Side-chain edits in a minibinder against YdeE

The binder covers a surface of YdeE, a putative transcriptional regulator from Bacillales, that runs from the edge of its first strand, across a helix, to a patch of aromatic and charged residues.

Target sequence: MNVRIEKKDPLKIVGMSLSVLLQVERKEKLITNLHDTFEKRVHDIKNKSHPTLSCGVFIDPPNYRPDEDEFQWIAGVKVDEFSDIPEDMVRYELPENLYAIITYKGPKGEAGHIYDALYQWVDQSDYTLADSYGIEVYIDSEEDELEMDLCFPIKE

Starting binder: SETYNLYFIVVDKETGLLRLANDLNIPDEEEFYVFVTPEEELEEFLEEIGMDEDEEVEVDEDILEYLKEKYGVSDSERYRHPY

In silico complex, binder last:
């Protein structure tokens, strides 16, 4: 397992969003249900990139306290331009950033340790987190298997 | 772009046995302490305790407290994961 450092261009995301307490998510799996619902709605989105880039985005509130504050999650796809966004969907822009990246390949629902590993790595590095969001970029997804990049924005 | 290898120091909470983990399946944190360390710091640590990379070594409370202080213990209050 390794951490890669890569610069990424800005991303425009259209998707479905929820806000949830972490403890509620761990019990009820609302994010998994959001992604399942979103997959049925992807065809409604205009100007999707080619090939389609599927992602999940977490966004922490200021001074985030995991046991007390909700975080936002977006299940979405990359678009080239925002146009005619469905009323039940949101748009989100990720700026150009440097990222620390771990590739996960394994069972769905067992990627939690990759989050801990990437947070700990950034904390021990000469980098700091550039923002309070992160992104899961889905490379391959089957019924029981997931390949994805976990990306945290960083700065020197 | 740069690439950095991840190294895991795993300590069994019941036995105090320390080993390196280099697979993708990290042990349950309920039963194990899991520390992430840079390669350079790992090499220095192994030399200091006289351990080879493929060994298991029982560590005392002083070594365990050193690891907790230096690398931190994963804490759900500090780190978020949706899984």
């Amino acid at each position: 397992m390794n951490v890669r450092i890569e610069k990424k261009d800005p991303l425009k995301i259209v998707g479905m969003s929820l806000s949830v307490l972490l403890q509620v998510e761990r019990k009820e799996k609302l994010i998994t249900n959001l992604h399942d619902t979103f997959e049925k709605r992807v065809h409604d989105i205009k100007n999707k990139s080619h090939p389609t880039l599927s992602c999940g985005v977490f966004i922490d509130p200021p001074n985030y306290r995991p046991d007390e504050d909700e975080f936002q999650w977006i299940a979405g796809v990359k678009v080239d331009e925002f146009s005619d966004i469905p009323e039940d969907m949101v748009r989100y822009e990720l700026p150009e950033n440097l990222y620390a990246i771990i590739t996960y390949k394994g069972p769905k629902g067992e990627a939690g340790h990759i989050y801990d590993a990437l947070y700990q790595w950034v904390d021990q590095s000469d980098y700091t987190l550039a923002d309070s969001y992160g992104i899961e970029v889905y490379i391959d997804s089957e019924e029981d298997e997931l390949e994805m990049d976990l990306c945290f924005p960083i700065k020197e | 772009s740069e690439t950095y290898n991840l190294y895991f120091i795993v300590v069994d909470k019941e036995t105090g046995l320390l080993r390196l983990a280099n697979d993708l399946n990290i042990p349950d944190e309920e039963e194990f302490y899991v520390f992430v360390t840079p390669e350079e710091e790992l090499e220095e640590f192994l030399e200091e305790i006289g351990m080879d990379e493929d060994e298991e070594v029982e560590v005392d409370e002083d070594i365990l407290e050193y690891l907790k202080e230096k690398y931190g213990v994963s804490d759900s209050e500090r780190y978020r994961h949706p899984y």

All structures and outcomes here are predictions, with no measured affinities behind them. Each variant is built on the running best, initially the starting binder, and its edits carry forward only if it ranks higher. Edited residues belong to the binder, and the partners they contact belong to the target.

How does Thr3Tyr/Ile26Gln/Glu29Arg/Pro82Trp fare? Thr3 touches target Asn2, Ile26 touches His113, Glu29 lies near the like-charged Asp116, and Pro82 rests on Trp73 and Tyr115.

Result: Predicted binding is unchanged. Tyr3 meets target Arg4 and Arg29 forms a salt bridge with Asp116, but Gln26 and Trp82 find no lasting partners. Gains and losses may cancel.

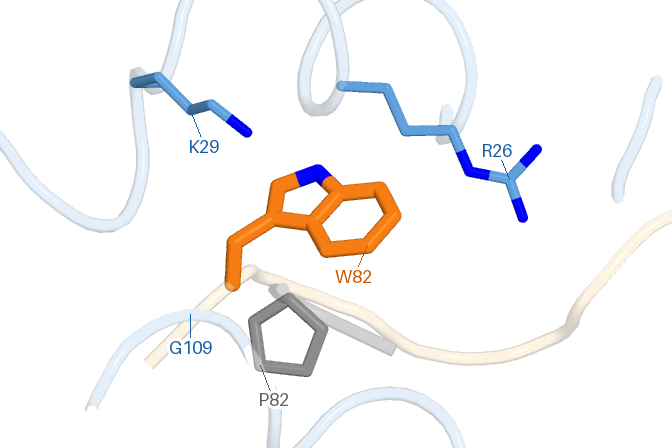
Pro82Trp near target Arg26, Lys29 and Gly109, with the overlaid old side chain gray, the new one orange and target residues blue. These views use one predicted model apiece and draw its polar contacts as dashes; the text follows the consensus of the predictions, so the two can differ.

What follows from Thr3Met/Tyr4Leu/Leu24Asn/Ser74His? In the binder's first strand, Thr3 touches target Asn2, while Tyr4 pairs with Val3 and lies against Ile5 and Trp121. In the loops, Leu24 contacts Met1 and His113, and Ser74 hydrogen-bonds to Asp116.

Result: The variant ranks lower and cannot be placed reliably on the target. Losing the ring of Tyr4 may contribute, though no edit is isolated.

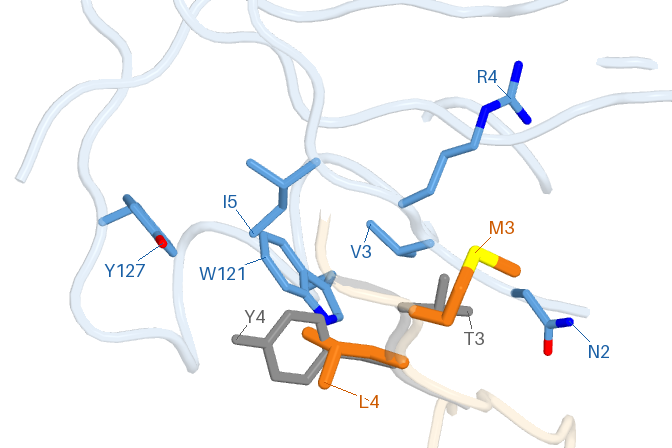
Tyr4Leu and Thr3Met beside target Asn2, Ile5 and Trp121.

What does Ser1Met/Tyr4Ala/His81Glu/Pro82Tyr do? Ser1 grazes target Ile5 and Glu6, and Tyr4 covers Ile5 and Trp121. In the binder's tail, His81 hydrogen-bonds to Arg26 and Pro82 rests on Trp73 and Tyr115.

Result: It is predicted to impair binding, and its placement is uncertain. Tyr4 has again lost its ring, but the tail edits could also be responsible.

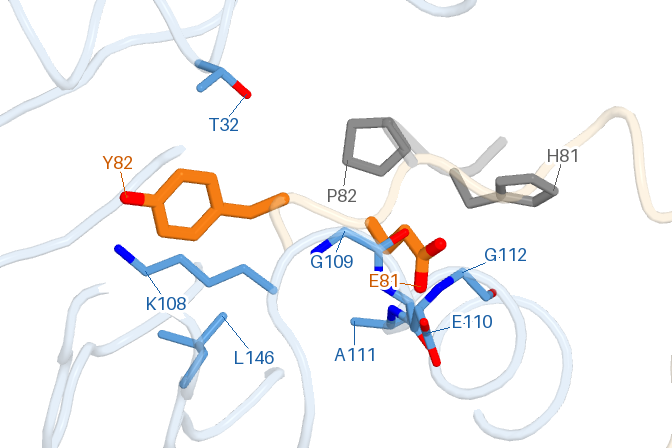
Pro82Tyr and His81Glu overlaid on the earlier pose, near target Thr32, Lys108 and Gly112.

How does Glu2Arg/Leu6Met/Phe8Arg/Arg80Lys compare? Glu2 pairs with target Ile5, Leu6 sits among Met1, Val3, Ile102 and Trp121, Phe8 touches Met1 and Ala117, and Arg80 forms a salt bridge with Asp60.

Result: Predicted binding is reduced, with no dependable model of the complex. One plausible cost is the charge placed at binder position 8, against nonpolar partners.

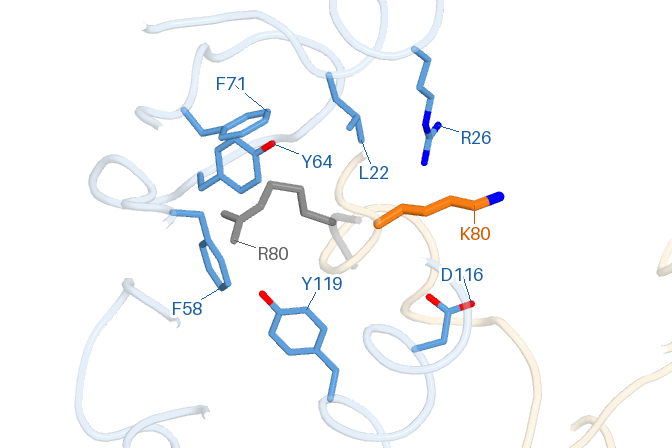
Arg80Lys near target Leu22, Arg26 and Tyr64.

Where does Glu2Ile/Pro27Asp/Phe32Pro/Tyr71Asn rank? Glu2 pairs with target Ile5, loop residues Pro27 and Phe32 lack stable partners, and Tyr71, in the second helix, brushes Gln120 and Gln124.

Result: It ranks higher and becomes the running best. Ile2 keeps the pairing, Asp27 stays free, Pro32 grazes target His113, and Asn71 hydrogen-bonds to Gln124. Binder Glu31 and Val34 also reach His113, so a closer fit along the target helix may explain the gain.

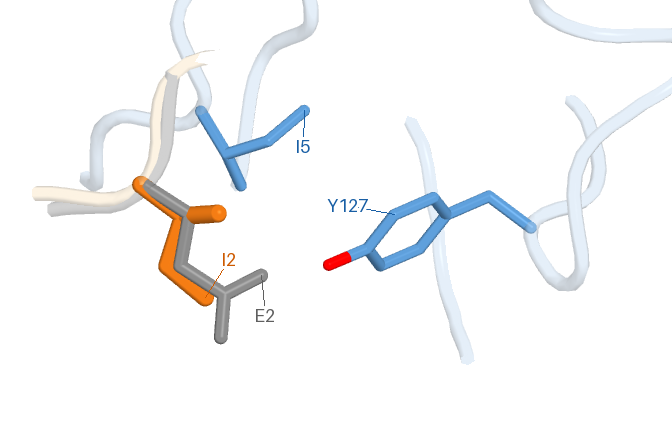
Glu2Ile beside target Ile5 and Tyr127.

What happens with Ile2Glu/Leu6Val/Leu24Gly/Glu77Lys? Ile2 and Leu6 line the target's first strand, Leu24 rests on Met1, His113 and Ile114, and Glu77 skims Leu22, Arg26 and Asp116.

Result: This is a large predicted loss, and the binder's position is unresolved. Glycine removes a side chain that spans the target's strand and helix, a possible cause alongside the shortening of Leu6.

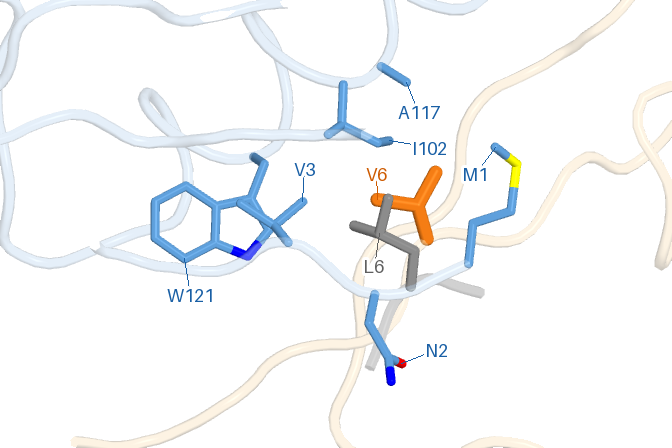
Leu6Val among target Met1, Val3, Ile102 and Trp121.

How does Ile2Glu/Leu6Ile/Val34Leu/Asn71Tyr fare? Ile2 and Leu6 pair with target Ile5 and Met1, Val34 in the third strand contacts His113 and Gln120, and Asn71 hydrogen-bonds to Gln124.

Result: Predicted binding is improved, and all four edits pass into the running best. The strand pairing persists, Leu34 keeps the same partners, and binder Phe8 regains target Ala117. Yet Ile6 touches only Met1 and Tyr71 lacks the bond to Gln124, so the contacts do not readily explain the gain.

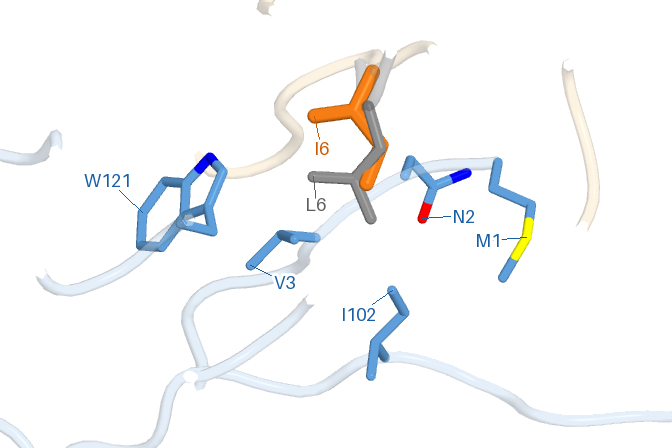
Leu6Ile among target Met1, Val3, Ile102 and Trp121.

What does Ile6Leu/Pro32Ile/Tyr79Thr/Tyr83Phe do? Ile6 touches target Met1, Pro32 touches His113, Tyr79 touches Asp116, and Tyr83 lies against Tyr115 while hydrogen-bonding to Glu136.

Result: It is predicted to be damaging. Leu6 reaches target Val3 and Ile102, Ile32 keeps His113, Thr79 moves to Gly112 and Tyr115, and Phe83 to His35 and Tyr138. Binder Phe8, Leu24 and Ile26 each lose a contact with the target helix, which may outweigh the additions.

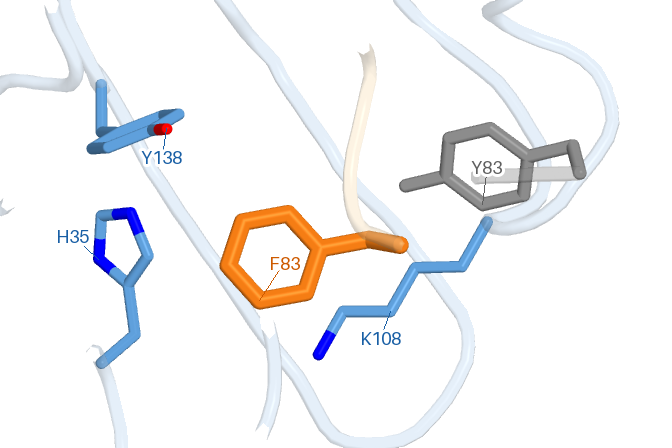
Tyr83Phe, with the old binder overlaid, near target His35, Lys108 and Tyr138.

What is the effect of Ile26Gln alone? This loop isoleucine leans on target His113.

Result: The variant ranks lower. Gln26 touches target Pro107 instead, and binder Tyr83 no longer packs against Glu136. A nonpolar side chain probably suits the histidine ring better than an amide does, although this edit was tolerated earlier in combination with others.

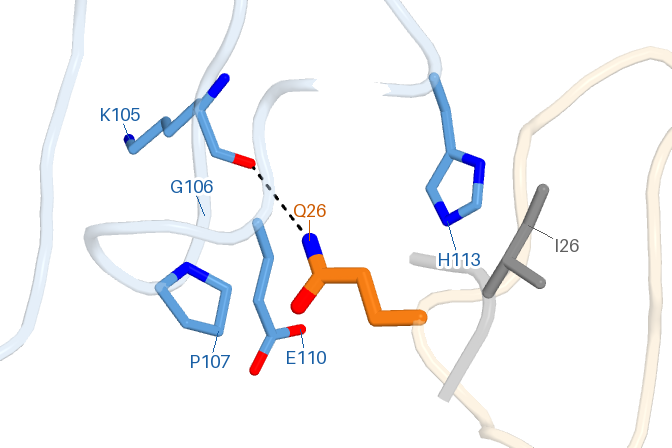
Ile26Gln near target Pro107, Glu110 and His113.

How does Asp23Leu compare? Asp23, in the same loop, touches target Met1.

Result: Predicted binding is sharply reduced, and no reliable arrangement emerges. The contact with Met1 hardly explains so large an effect. Aspartate often stabilizes turns, so it may hold this loop in shape.

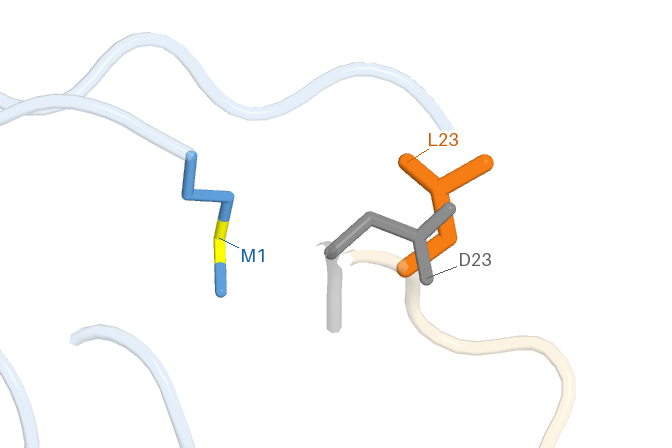
Asp23Leu beside target Met1.

What follows from Leu34Asp/Arg78Leu/Tyr79Arg/Arg80Tyr? Leu34 contacts target His113 and Gln120, Arg78 rests on Tyr119, Tyr79 on Asp116, and Arg80 grazes Leu22 and Arg26.

Result: The set is predicted to be very damaging, leaving the complex poorly defined. Pressing a charged Asp34 against the target helix could be costly, but the tail changes too.

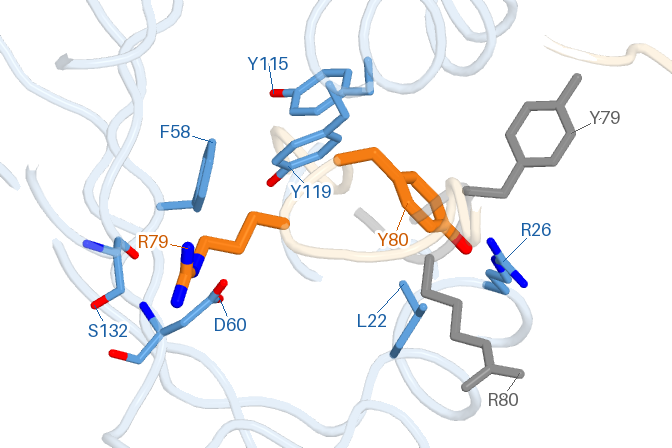
Arg80Tyr and Tyr79Arg overlaid on the earlier pose, near target Leu22, Arg26 and Tyr119.

What does Arg80Tyr do by itself? Arg80 makes only glancing contact with target Leu22 and Arg26.

Result: It is predicted to be tolerated. Tyr80 merely brushes target Asp60, Tyr64, Tyr115 and Tyr119, and some packing elsewhere lapses. The preceding loss therefore probably involves the other edits.

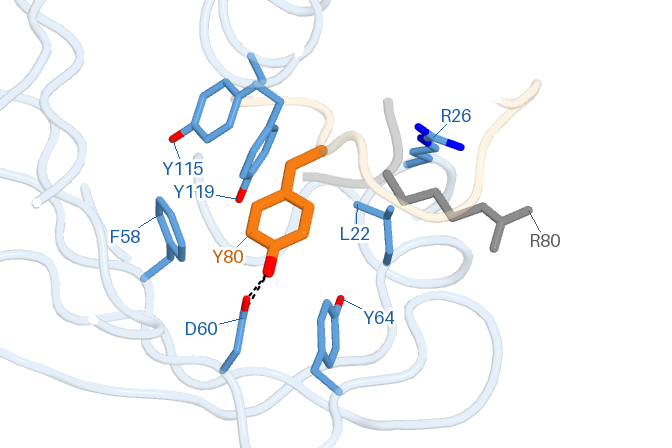
Arg80Tyr near target Asp60, Tyr64, Tyr115 and Tyr119.

Where does Leu34Met rank? Leu34 lies against target His113, and its backbone hydrogen-bonds to Gln120.

Result: It ranks about level with the running best. Met34 keeps the backbone bond and shifts onto target Asp116 and Ala117, suggesting that either nonpolar side chain fits.

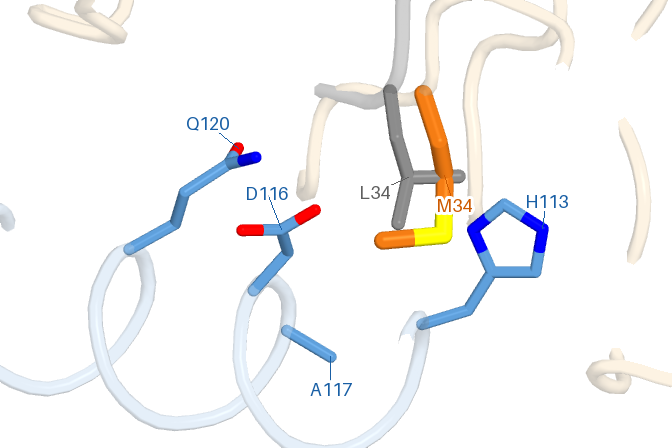
Leu34Met beside target His113, Asp116, Ala117 and Gln120.

What happens with Glu2Pro/Leu24Ala/Val36Leu/Tyr83Glu? Glu2 pairs with target Ile5, Leu24 covers Met1, His113 and Ile114, Val36 in the third strand sits on Ala117 and Gln120, and Tyr83 hydrogen-bonds to Glu136.

Result: It ranks far lower, without a trustworthy placement. Several causes are plausible: proline lacks the backbone NH used in strand pairing, alanine offers less nonpolar surface, and Glu83 could repel target Glu136.

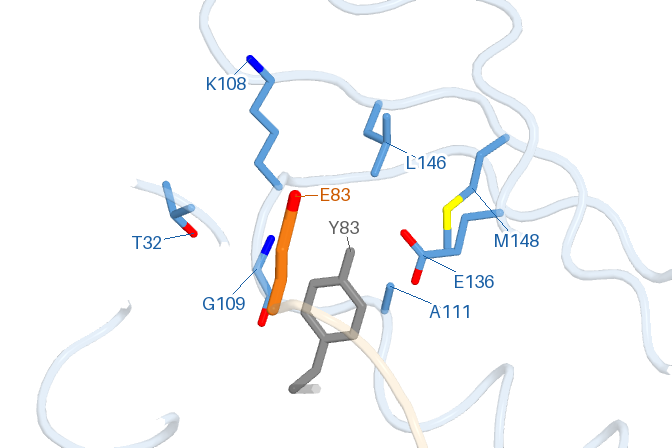
Tyr83Glu overlaid on the earlier pose, near target Lys108, Ala111 and Glu136.

How does Ile6Leu/Asp23Met/Tyr79Ser/Tyr83Phe fare? Ile6 and Asp23 touch target Met1, Tyr79 touches Asp116, and Tyr83 bonds to Glu136.

Result: The predicted loss is large. Leu6 reaches target Val3 and Trp121, Ser79 hydrogen-bonds to Arg26 and Gly112, and Phe83 meets His35, Lys108 and Tyr138, but Met23 has no lasting partner. Given Asp23Leu, removal of the aspartate is the leading suspect.

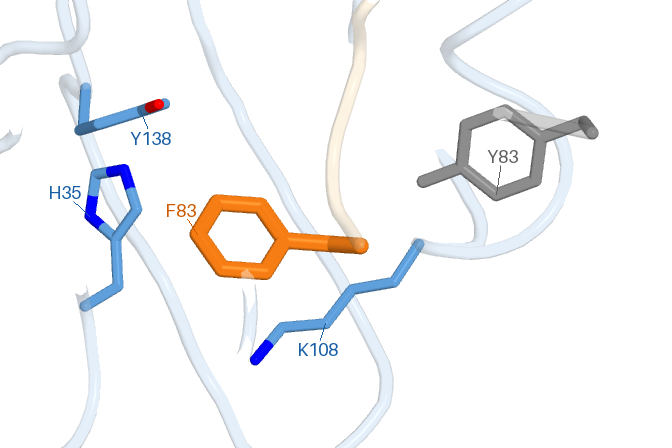
Tyr83Phe beside target His35, Lys108 and Tyr138, with the old binder overlaid.

How does Ile6Leu/Tyr79Thr/His81Ser/Tyr83Phe compare? Ile6, Tyr79 and Tyr83 contact target Met1, Asp116 and Glu136 respectively, and His81 rests on Phe58 and Tyr115.

Result: Predicted binding is essentially unchanged. Leu6 reaches target Trp121, Thr79 hydrogen-bonds to Gly112, and Phe83 settles on His35, Tyr138 and Leu146. Ser81 bonds to Glu136, perhaps standing in for the lost hydroxyl of Tyr83. The related variant with Pro32Ile in place of His81Ser ranked lower, so keeping Pro32, adding Ser81, or both may matter.

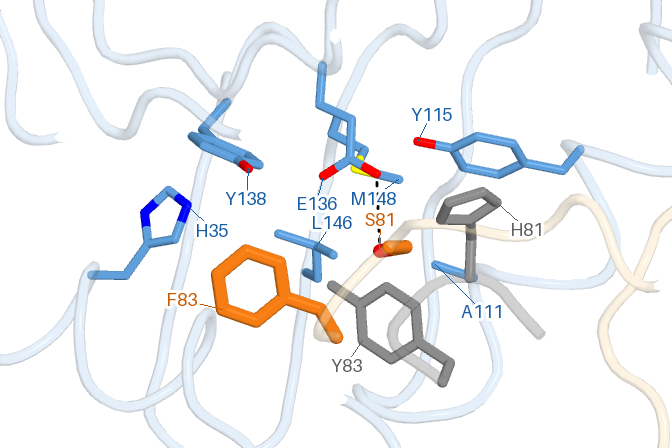
Tyr83Phe and His81Ser, with the old binder overlaid, near target His35, Tyr115, Glu136 and Tyr138.

What is the effect of Asp27Pro? Asp27 sits in a binder loop with no stable target partner.

Result: This is a large predicted gain, and the variant becomes the running best. Pro27 rests on target Glu110 and its backbone bonds to His113, while binder Asp28 engages Gly109 and Glu110. Proline may stiffen the loop and remove repulsion from Glu110. It is also the starting residue, which lacked these contacts then, so its surroundings probably matter.

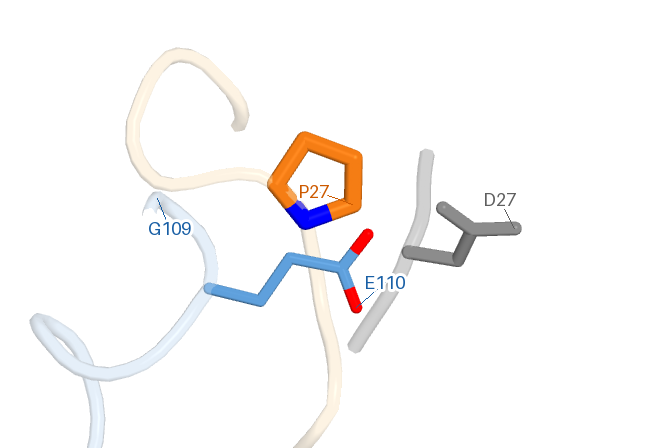
Asp27Pro, with the old binder overlaid, beside target Gly109 and Glu110.

What does Thr3His do? Thr3, in the first strand, touches target Asn2.

Result: The edit is predicted to be tolerated and is not kept. His3 meets target Arg4, as tyrosine did, suggesting a permissive position.

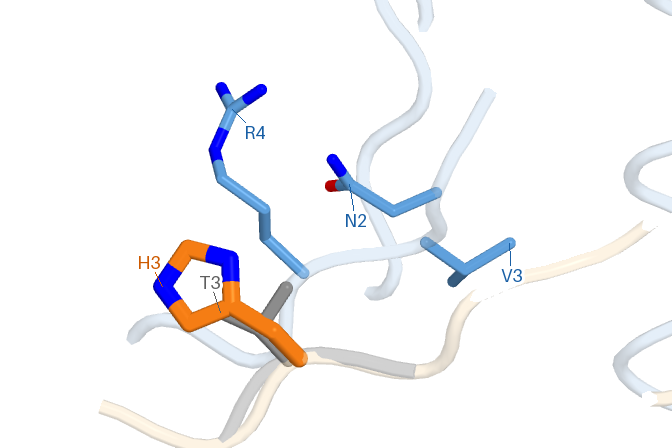
Thr3His beside target Asn2, Val3 and Arg4.

The overall best is the Asp27Pro variant, which differs from the start by Leu6Ile/Phe32Pro/Val34Leu. It ranks far higher than the start, and its interface is confidently predicted.

Final binder: SETYNIYFIVVDKETGLLRLANDLNIPDEEEPYLFVTPEEELEEFLEEIGMDEDEEVEVDEDILEYLKEKYGVSDSERYRHPY

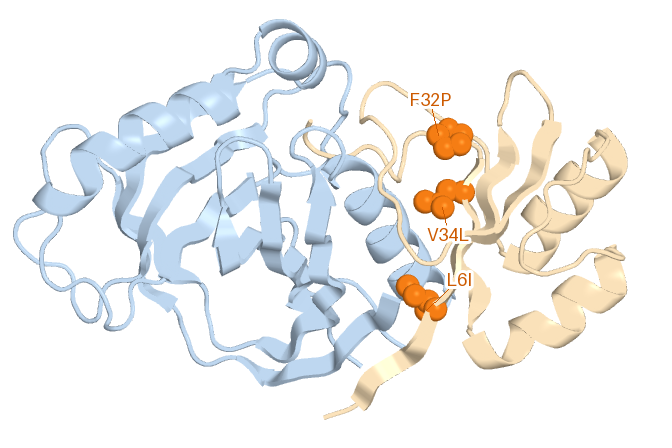
The final complex, with the target pale blue, the binder pale orange and the side chains that differ from the start as orange spheres.

The predictions favor a binder whose positions 2, 4 and 6 pair through the backbone with target Ile5, Val3 and Met1. The best design has aromatic side chains at 4 and 8 and isoleucine at 6, though none is tested alone. Nonpolar binder residues at 24, 26, 34 and 36 cover the target helix from His113 to Gln120, with leucine or methionine serving at 34. In the tail, His81 and Pro82 lie on target Tyr115, and a hydrogen-bond donor such as Tyr83 meets Glu136. Binder positions 3 and 80 allow some variety.

The clearest preferences lie in one binder loop: aspartate at 23, isoleucine at 26 and proline at 27. The predictions argue against a nonpolar residue at 23, glutamine at 26 and aspartate at 27. Less certainly, because those edits came in groups, they also disfavor shrinking Tyr4 or Leu24, placing proline at 2, or putting a charge at 8, 34 or 83.